# Substitutions in a minibinder against a Sphingomonas DUF2336 protein

The target is a DUF2336 domain-containing protein from Sphingomonas, possibly just one domain of it. Its site combines a helical face, where hydrophobic patches lie among charged side chains, with neighboring loops.

Target sequence: MTSIAHPLAAALPHLQPHDAAGRLLLFGIRQMGAHGLNDAACAHAFVTAFGKDFRRPLVLLRTLMHEMSQAAAGPIQIAPWCCRRMTAGEAALLTVLRRIDREPDAAALLLSDLLGVREPASVAVSAHLLASAFSDLGLPLR

Starting binder, 94 residues: MSKFDKSMIKHLAKHLKKILKFLKEEYASSSSSSSSSSSSSSSDETYVFNFDKKSLLDFAKDLLEFIPDIAKSFGDSSIESILKSLYDELREFQ

The two are predicted to dock like this:
Amino acid sequence: MTSIAHPLAAALPHLQPHDAAGRLLLFGIRQMGAHGLNDAACAHAFVTAFGKDFRRPLVLLRTLMHEMSQAAAGPIQIAPWCCRRMTAGEAALLTVLRRIDREPDAAALLLSDLLGVREPASVAVSAHLLASAFSDLGLPLR
Amino acid sequence: MSKFDKSMIKHLAKHLKKILKFLKEEYASSSSSSSSSSSSSSSDETYVFNFDKKSLLDFAKDLLEFIPDIAKSFGDSSIESILKSLYDELREFQ
């Protein structure tokens, strides 16, 4: 499944999010996937969005990304940074983050499906903490 | 906001301990060449979330600064116990 490369971006089923929170998260996810957990461009974007409070949401995204990398039974594809559409994995992850606060059971099932595992409990905690951090800092997911 | 801070600190501390134990095991096995064959880290399509040891070490260092920073605003004895446990893990790592 390497078809999610640059030339096939137009075939992906999911449009990028319209809201600022979703776009920031997608950018951070893609930068960390390409360049590692400590990518400077991602950190800079979080500083721009959250000012002095940037570390809480940034650390939580890094934690989520690492936990997913340890828990996932198979690969989760991430599109290149310039891709205007999302992979199914990217879209599912953003949906988990949008739903985890109000619909925790449904979000946990989607997360289990995304990861290919039955017990994503630690990952779900990180997702909830991340979504709460975004909401608390004025950038709620829509 | 503060009501989630203790839960967040405990979660992050637990995660940091996992990272430190993983790194300790990886460096002790002395990655000197186990089978280099799996270096098919064919990067790039971006199979995701496959972070290398250096990335994890850098992230662990950031957590070691971040967790005490947010924890000292509490002064809670349970938080101090968490910090002591983290420092004990650090001594074993180094």

The binder engages this site through helix 1, helix 2 and the loop between them. Residues are the binder's unless assigned to the target. All structures and outcomes here are computed, and none has been checked by experiment.

## Mutant 1: Glu45Leu, Leu56Phe, Leu63Ile

Loop residue Glu45 grazes target Ile78. In helix 2, Leu56 rests against target His66 and Leu63 brushes target Val59. How do these hydrophobic replacements fare?

Result: The mutant scores far below the start, with no reliable binding mode. Phenylalanine may crowd target His66, or isoleucine may disturb helix 2.

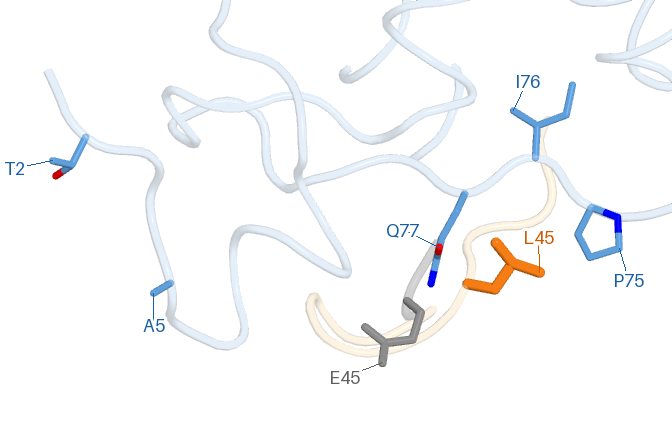
Glu45Leu near target Pro75, Ile76 and Gln77, with the old side chain gray, the new one orange and target residues blue. Dashes in these pictures mark polar contacts in a single prediction; the text goes by what most predictions agree on, which may be fewer bonds.

## Mutant 2: His11Gln, Glu45Gln, Ser55Lys

His11, in helix 1, hydrogen-bonds to target Glu67 and Ser126. Glu45 skims target Ile78, and the backbone of Ser55, in helix 2, bonds to target Asn38. What follows from these polar exchanges?

Result: The calculation strongly disfavors them and finds no trustworthy placement. Lysine might be too long for position 55, though no substitution is isolated.

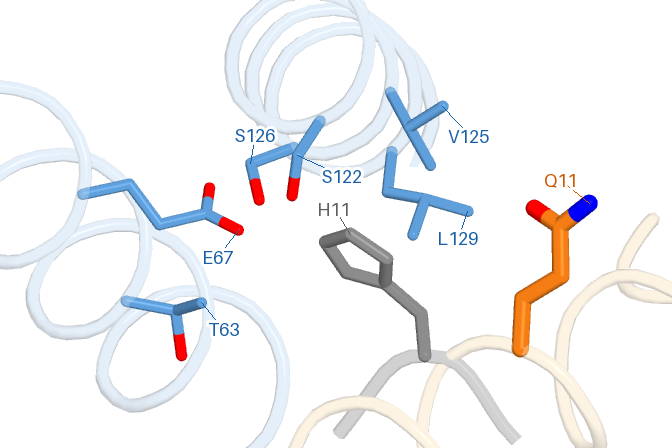
His11Gln, laid onto the earlier pose, near target Glu67, Ser122 and Ser126.

## Mutant 3: Met8Arg, Thr46Leu, Phe59Ser

Met8, in helix 1, meets target Arg56, Leu60 and Leu129. Loop residue Thr46 touches target Ile78, while Phe59, in helix 2, covers target Leu37, Arg62 and Thr63. What does the calculation make of this set?

Result: It underperforms badly in silico and cannot be docked with confidence. Arginine probably brings like charge toward target Arg56, while serine leaves the ring's space empty.

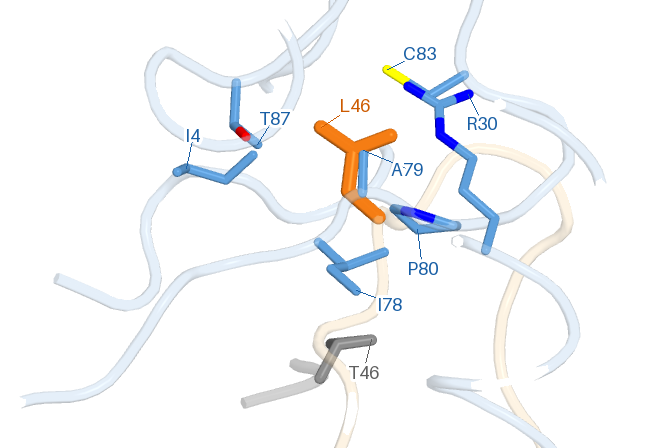
Thr46Leu, laid onto the earlier pose, near target Ile78, Ala79 and Pro80.

## Mutant 4: His11Tyr, Val48Ile, Asp62Gln, Phe66Trp

His11 bonds to target Glu67 and Ser126, and loop residue Val48 grazes target Ile76. In helix 2, Asp62 forms a salt bridge with target Arg62, and Phe66 lies against target Arg55, Arg56 and Val59. How do larger side chains compare?

Result: They score about level with the start, which remains the best design so far. Tyr11 keeps the bond to target Glu67, Ile48 makes a backbone bond with target Ile76, Gln62 hydrogen-bonds to target Arg62, and Trp66 reaches target Phe54 and Leu58. These gains may be offset by Phe49 leaving target Met65 and Met68.

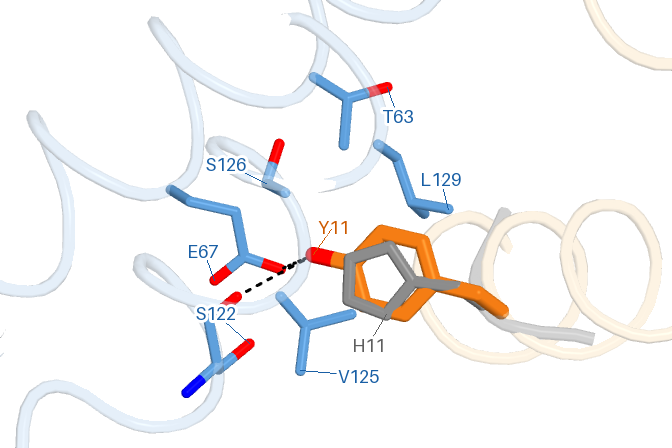
His11Tyr among target Thr63, Glu67, Val125 and Leu129.

## Mutant 5: Thr46Ile, Leu56Arg, Phe59Tyr, Phe66Val

Thr46 touches target Ile78 and Leu56 target His66, while Phe59 and Phe66 lie along target Arg62 and Arg55, respectively. Is predicted binding stronger or weaker?

Result: A much weaker binder is expected, with no dependable pose. Valine probably covers too little surface, and Arg56 adds positive charge facing an arginine-rich site.

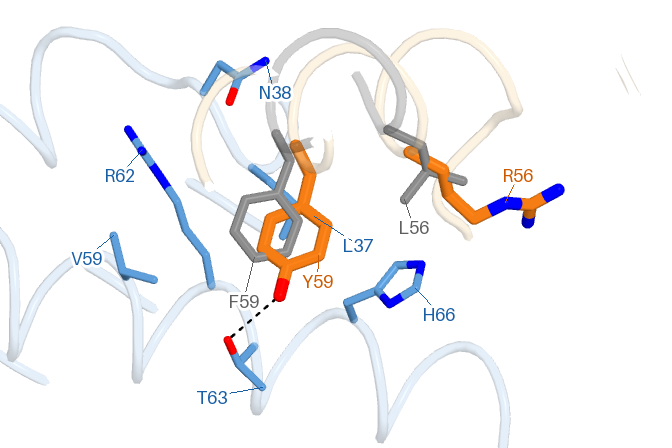
Phe59Tyr and Leu56Arg near target Leu37, Arg62, Thr63 and His66.

## Mutant 6: Phe4Leu, Phe49Ile, Asp58Lys

Phe4, in helix 1, has no lasting target contact. Loop residue Phe49 sits among target Met65, Met68, Ser69, Ile76 and Ile78, and Asp58, in helix 2, brushes target Asn38. What happens with both rings replaced and a charge reversed?

Result: The substitutions are predicted to boost binding, and this becomes the best design so far. Leu4 reaches target Leu129 and Lys58 leans on target Asn38. Ile49 gives up target Met68 but gains a backbone hydrogen bond with target Ile76. Isoleucine suits extended backbones and may help the loop lie alongside the target's, although credit belongs to the whole set.

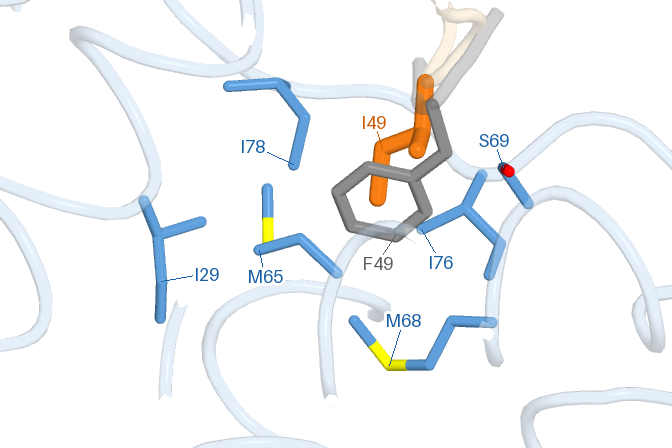
Phe49Ile among target Met65, Met68, Ser69, Ile76 and Ile78.

## Mutant 7: Met8Ile, Ile19Tyr, Asp44Glu, Asp62Tyr

In helix 1, Met8 meets target Leu60 and Leu129, and Ile19 touches target His66. Loop residue Asp44 skims target Gln77, and Asp62 pairs with target Arg62. Where does this mutant land?

Result: It scores far below mutant 6. Ile8 and Tyr19 keep their partners and Glu44 makes no stable contact, while Tyr62 trades the salt bridge for contact with target Val59. Leaving target Arg62 without this polar partner may contribute.

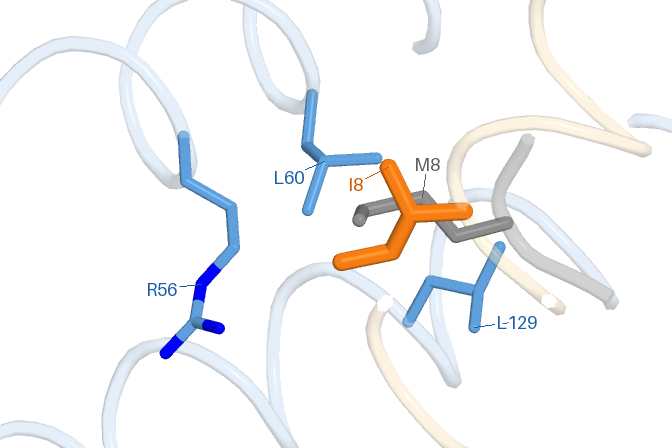
Met8Ile beside target Arg56, Leu60 and Leu129.

## Mutant 8: Phe22Tyr, Ser55Asp, Leu56Ser, Leu86Ala

Phe22 in helix 1 and Leu86 in helix 3 make no stable target contacts. Ser55 bonds through its backbone to target Asn38, and Leu56 rests on target His66. What does a more polar surface do?

Result: It outperforms mutant 6 in silico, so all four substitutions join the best design so far. Asp55 adds hydrogen bonds to target Asn38 and the backbone of target Leu37, and Ser56 bonds to target His66. Tyr22 reaches target Gln70, while Ala86 stays out of contact. Elsewhere, Asp5 pairs with target Arg56. Short polar side chains plausibly fasten the start of helix 2 to the target.

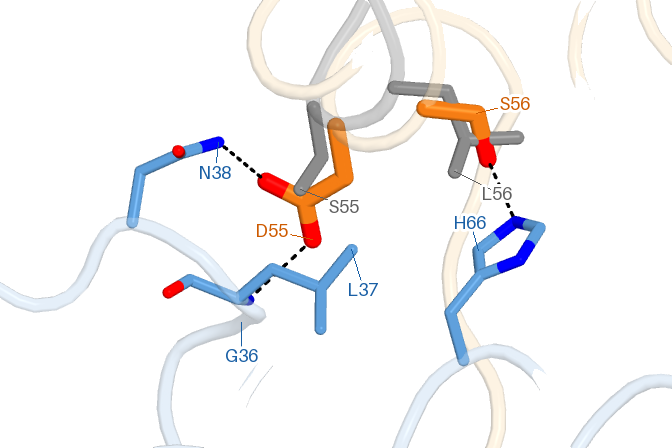
Ser55Asp and Leu56Ser beside target Gly36, Leu37, Asn38 and His66.

## Mutant 9: Leu12Met, Glu45Tyr, Lys58Arg, Phe59Tyr

Leu12, in helix 1, contacts target Val59 and Thr63, and the Glu45 backbone now bonds to target His6. Lys58 touches target Asn38, and Phe59 covers target Leu37, Arg62 and Thr63. How are these mostly conservative changes received?

Result: The calculation disfavors them relative to mutant 8. Tyr59 hydrogen-bonds to target Thr63, Tyr45 touches target Leu8, and Arg58 keeps its partner. However, Met12 loses target Thr63 and the Asp62 salt bridge disappears. The added hydroxyl at 59 may nudge helix 2 out of place.

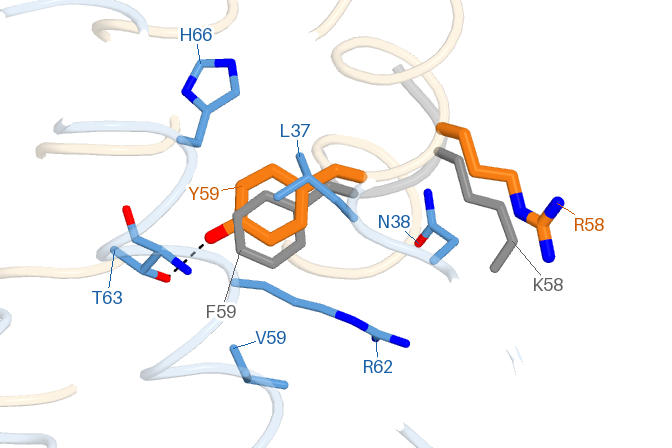
Phe59Tyr and Lys58Arg near target Asn38, Arg62 and Thr63.

## Mutant 10: Glu45Gly, Leu64Tyr, Ser81Ala

Glu45 bonds to target His6, whereas Leu64 in helix 2 and Ser81 in helix 3 have no regular target partners. Does changing them matter?

Result: The set is predicted to diminish binding. Gly45 loses the bond and only grazes target Pro80, and the Asp5 salt bridge disappears. Tyr64 and Ala81 remain out of contact, so any effect of theirs is presumably indirect.

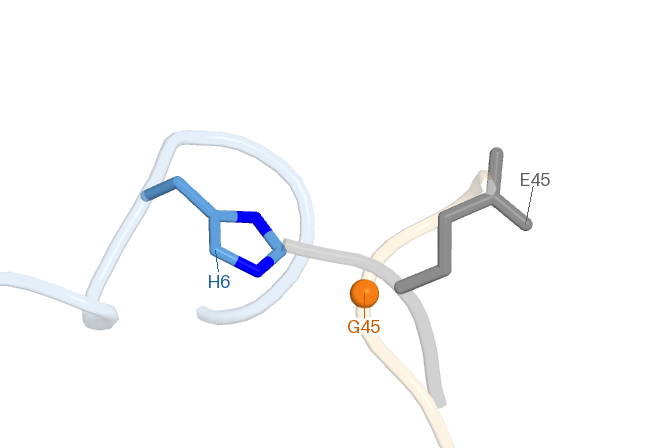
Glu45Gly beside target His6.

## Mutant 11: Met8Glu, Tyr22Glu, Asp62Tyr, Phe66Tyr

Met8 meets target Arg56, Leu60 and Leu129, and Tyr22 touches target Gln70. Asp62 pairs with target Arg62, while Phe66 spans target Arg55, Arg56 and Val59. How do new acids and tyrosines compare?

Result: They score below mutant 8. Glu8 forms a salt bridge with target Arg56 but abandons target Leu60. Glu22 hardly reaches its partner, Tyr66 loses target Arg56, and the salt bridges from positions 5, 62 and 69 vanish. The new charge pair apparently cannot repay these losses.

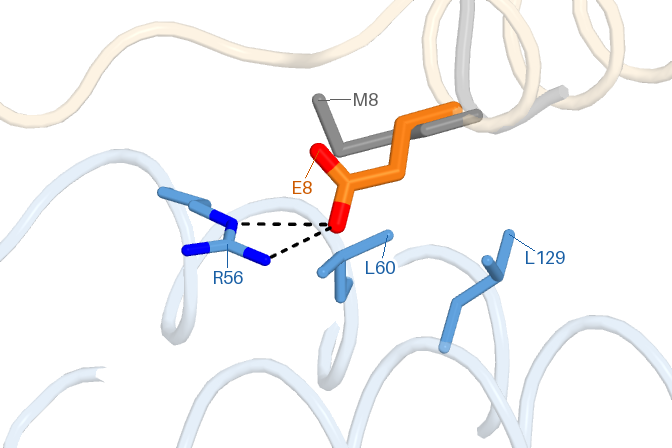
Met8Glu beside target Arg56, Leu60 and Leu129.

## Mutant 12: His15Ile, Asp52Ser, Ser56Thr, Ser77Ala

His15, in helix 1, and Ser56 both hydrogen-bond to target His66. Asp52 in the loop and Ser77 in helix 3 lack stable target contacts. What is the effect?

Result: Predicted binding is essentially unchanged, and mutant 8 is kept. Both bonds go, but Ile15 still lies against target Thr63 and Glu67, and Ile19 regains target His66. Nonpolar contact may compensate.

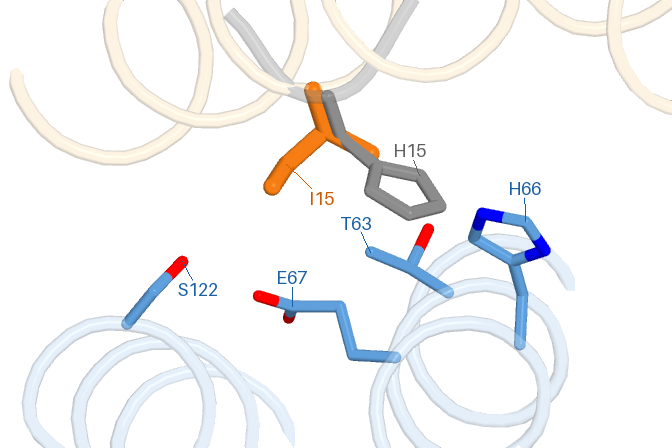
His15Ile near target Thr63, His66 and Glu67.

## Mutant 13: Glu45Gly, Thr46Tyr, Asp52Ser

Glu45 bonds to target His6. Thr46 bonds to target Gln77 and touches target Ile78, while Asp52 has no steady partner. How does the altered loop score?

Result: It roughly ties with mutant 8 and is not adopted. Tyr46 spreads over target Gln77, Ala79 and Thr87, perhaps balancing hydrogen bonds lost at positions 45, 46 and 55. Glu45Gly alone therefore seems unlikely to explain mutant 10.

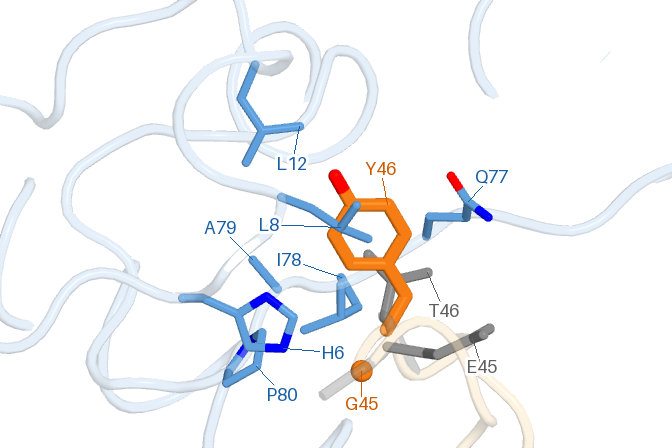
Thr46Tyr and Glu45Gly near target His6, Gln77 and Ala79.

## Mutant 14: Asp55Asn, Ser56Gln, Phe59Ile

Asp55 bonds to target Leu37 and Asn38, Ser56 bonds to target His66, and Phe59 covers target Leu37, Arg62 and Thr63. What happens when all three change?

Result: The mutant falls far below mutant 8 in silico, and the binder shifts. Asn55 only brushes target Asn38, Gln56 touches target His66 without bonding, and Ile59 loses target Leu37 and Arg62. Even Met8 leaves target Arg56 and Leu60, suggesting that this stretch of helix 2 positions the whole binder.

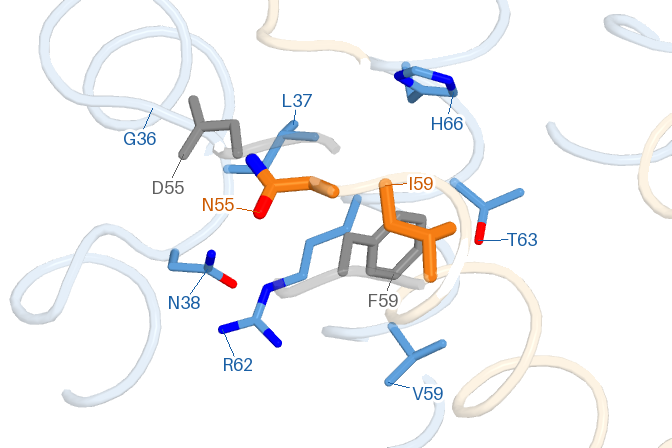
Phe59Ile and Asp55Asn near target Leu37, Asn38 and Arg62.

## Mutant 15: Met8Arg, Leu12Asn, Lys18Tyr

Along helix 1, Met8 meets target Leu60 and Leu129, Leu12 contacts target Val59 and Thr63, and Lys18 bonds to target Ser122. What is expected of this new face?

Result: Far weaker binding is expected, and no convincing complex emerges. Polar residues at 8 and 12 probably suit the hydrophobic patch poorly.

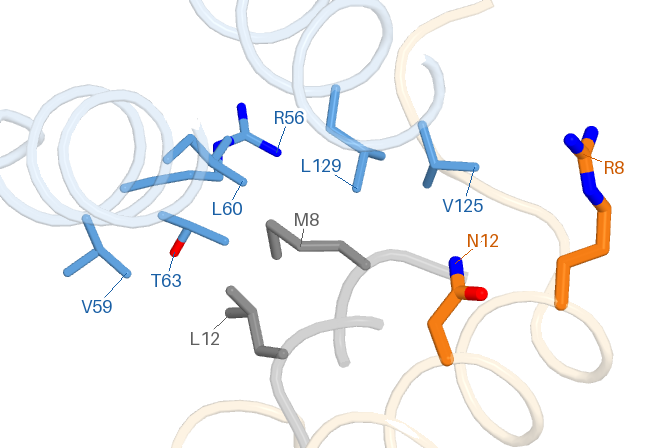
Met8Arg and Leu12Asn, laid onto the earlier pose, near target Arg56, Val59 and Leu60.

## Mutant 16: His11Gln, His15Ile, Asp62Glu

His11 bonds to target Glu67 and Ser126, His15 bonds to target His66, and Asp62 pairs with target Arg62. How does the binder fare without these histidines and with a longer acid?

Result: The calculation shows no clear preference, so mutant 8 stays. Gln11 bonds to target Ser122 and Ser126, Ile15 touches target Thr63 and Glu67, and Glu62 preserves the salt bridge. Glutamine's tolerance here suggests that mutant 2 suffered from its other substitutions.

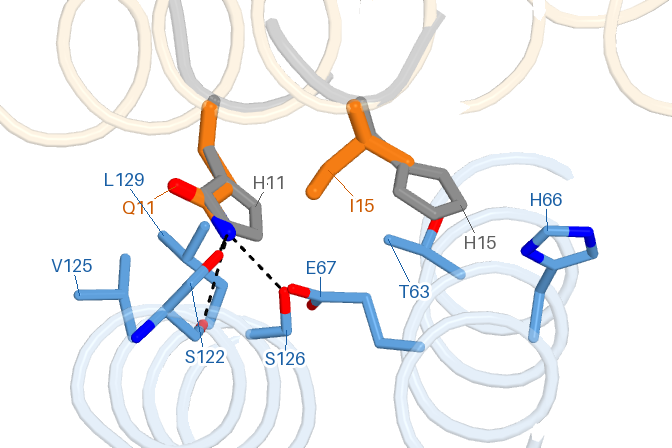
His11Gln and His15Ile near target Glu67, Ser122 and Ser126.

## Mutant 17: Leu4Glu, Ile49Val, Leu63Gly

Leu4 touches target Leu129, Ile49 sits among target Met65, Ser69, Ile76 and Ile78, and Leu63 grazes target Val59. What do an acid and two smaller residues bring?

Result: They are predicted to diminish binding sharply. Glu4 lies near the like-charged target Asp136, and Val49 keeps its backbone bond but loses target Met65. Gly63 makes no stable contact and may destabilize helix 2.

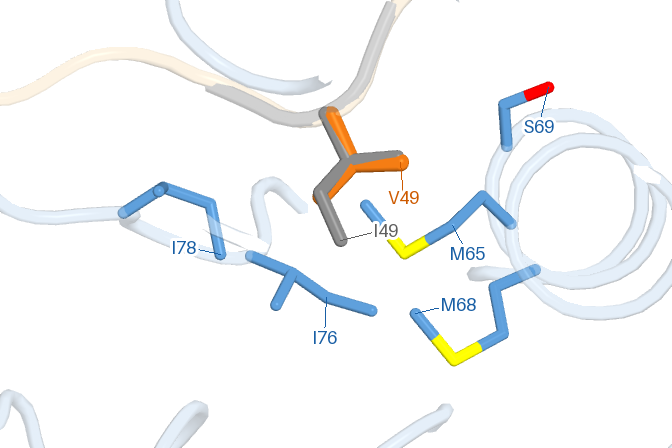
Ile49Val among target Met65, Ser69, Ile76 and Ile78.

## Mutant 18: Leu12Arg, Glu45Ile, Asp55His, Phe59Gln

Leu12 contacts target Val59 and Thr63, and Glu45 bonds to target His6. Asp55 and Phe59 both meet target Leu37. How does this combination score?

Result: It scores far below mutant 8, with no credible binding mode. Losing nonpolar side chains at 12 and 59, along with the acid at 55, probably undermines both helices' contacts.

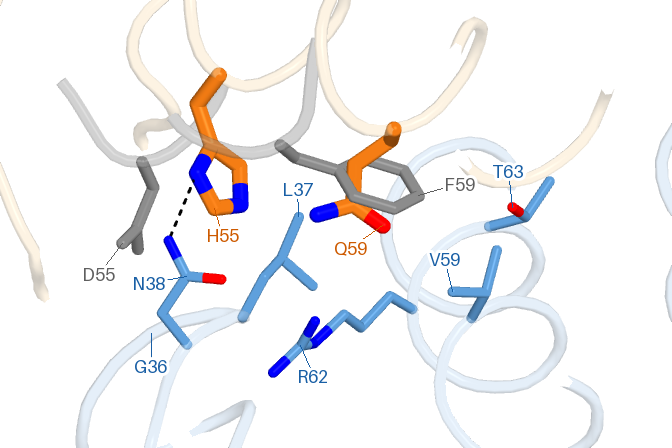
Phe59Gln and Asp55His near target Leu37, Asn38 and Arg62.

## The final design

Mutant 8 is the best overall, scoring above the start with a confidently predicted interface. It carries Phe4Leu, Phe22Tyr, Phe49Ile, Ser55Asp, Leu56Ser, Asp58Lys and Leu86Ala.

Final sequence: MSKLDKSMIKHLAKHLKKILKYLKEEYASSSSSSSSSSSSSSSDETYVINFDKKDSLKFAKDLLEFIPDIAKSFGDSSIESILKSAYDELREFQ

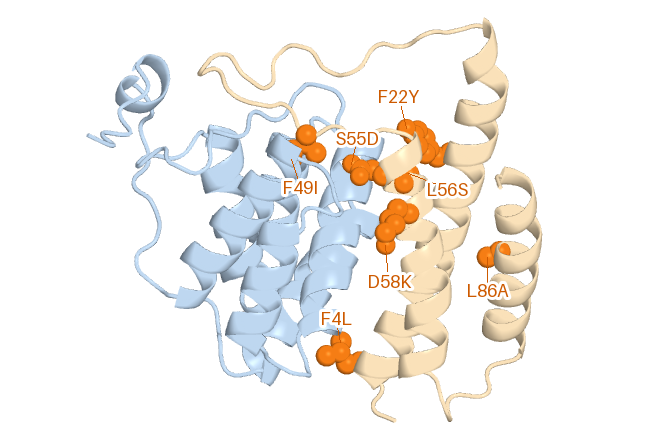
The final complex, target pale blue and binder pale orange, with side chains that differ from the start as orange spheres.

## What this target wants

Substitutions came in groups, so preferences at single positions are inferences. The predictions favor nonpolar Leu4, Met8 and Leu12 against target Val59, Leu60 and Leu129, and Phe59 over target Leu37, Arg62 and Thr63. Position 66 appears to need a large ring, and position 62 an acid or amide for target Arg62.

They also favor aspartate at 55 for target Leu37 and Asn38, with a small hydroxyl residue at 56 beside target His66. In the loop, Ile49 and Phe51 cover target Met65, while the backbone pairs with target Ile76 and Ile78. Position 11 accepts histidine, tyrosine or glutamine, and position 15 histidine or isoleucine.

The calculations argue against charges at 8 and 12, an acid at 4, long or bulky residues at 55 and 56, tyrosine at 62, and any tested replacement of Phe59 or Leu63.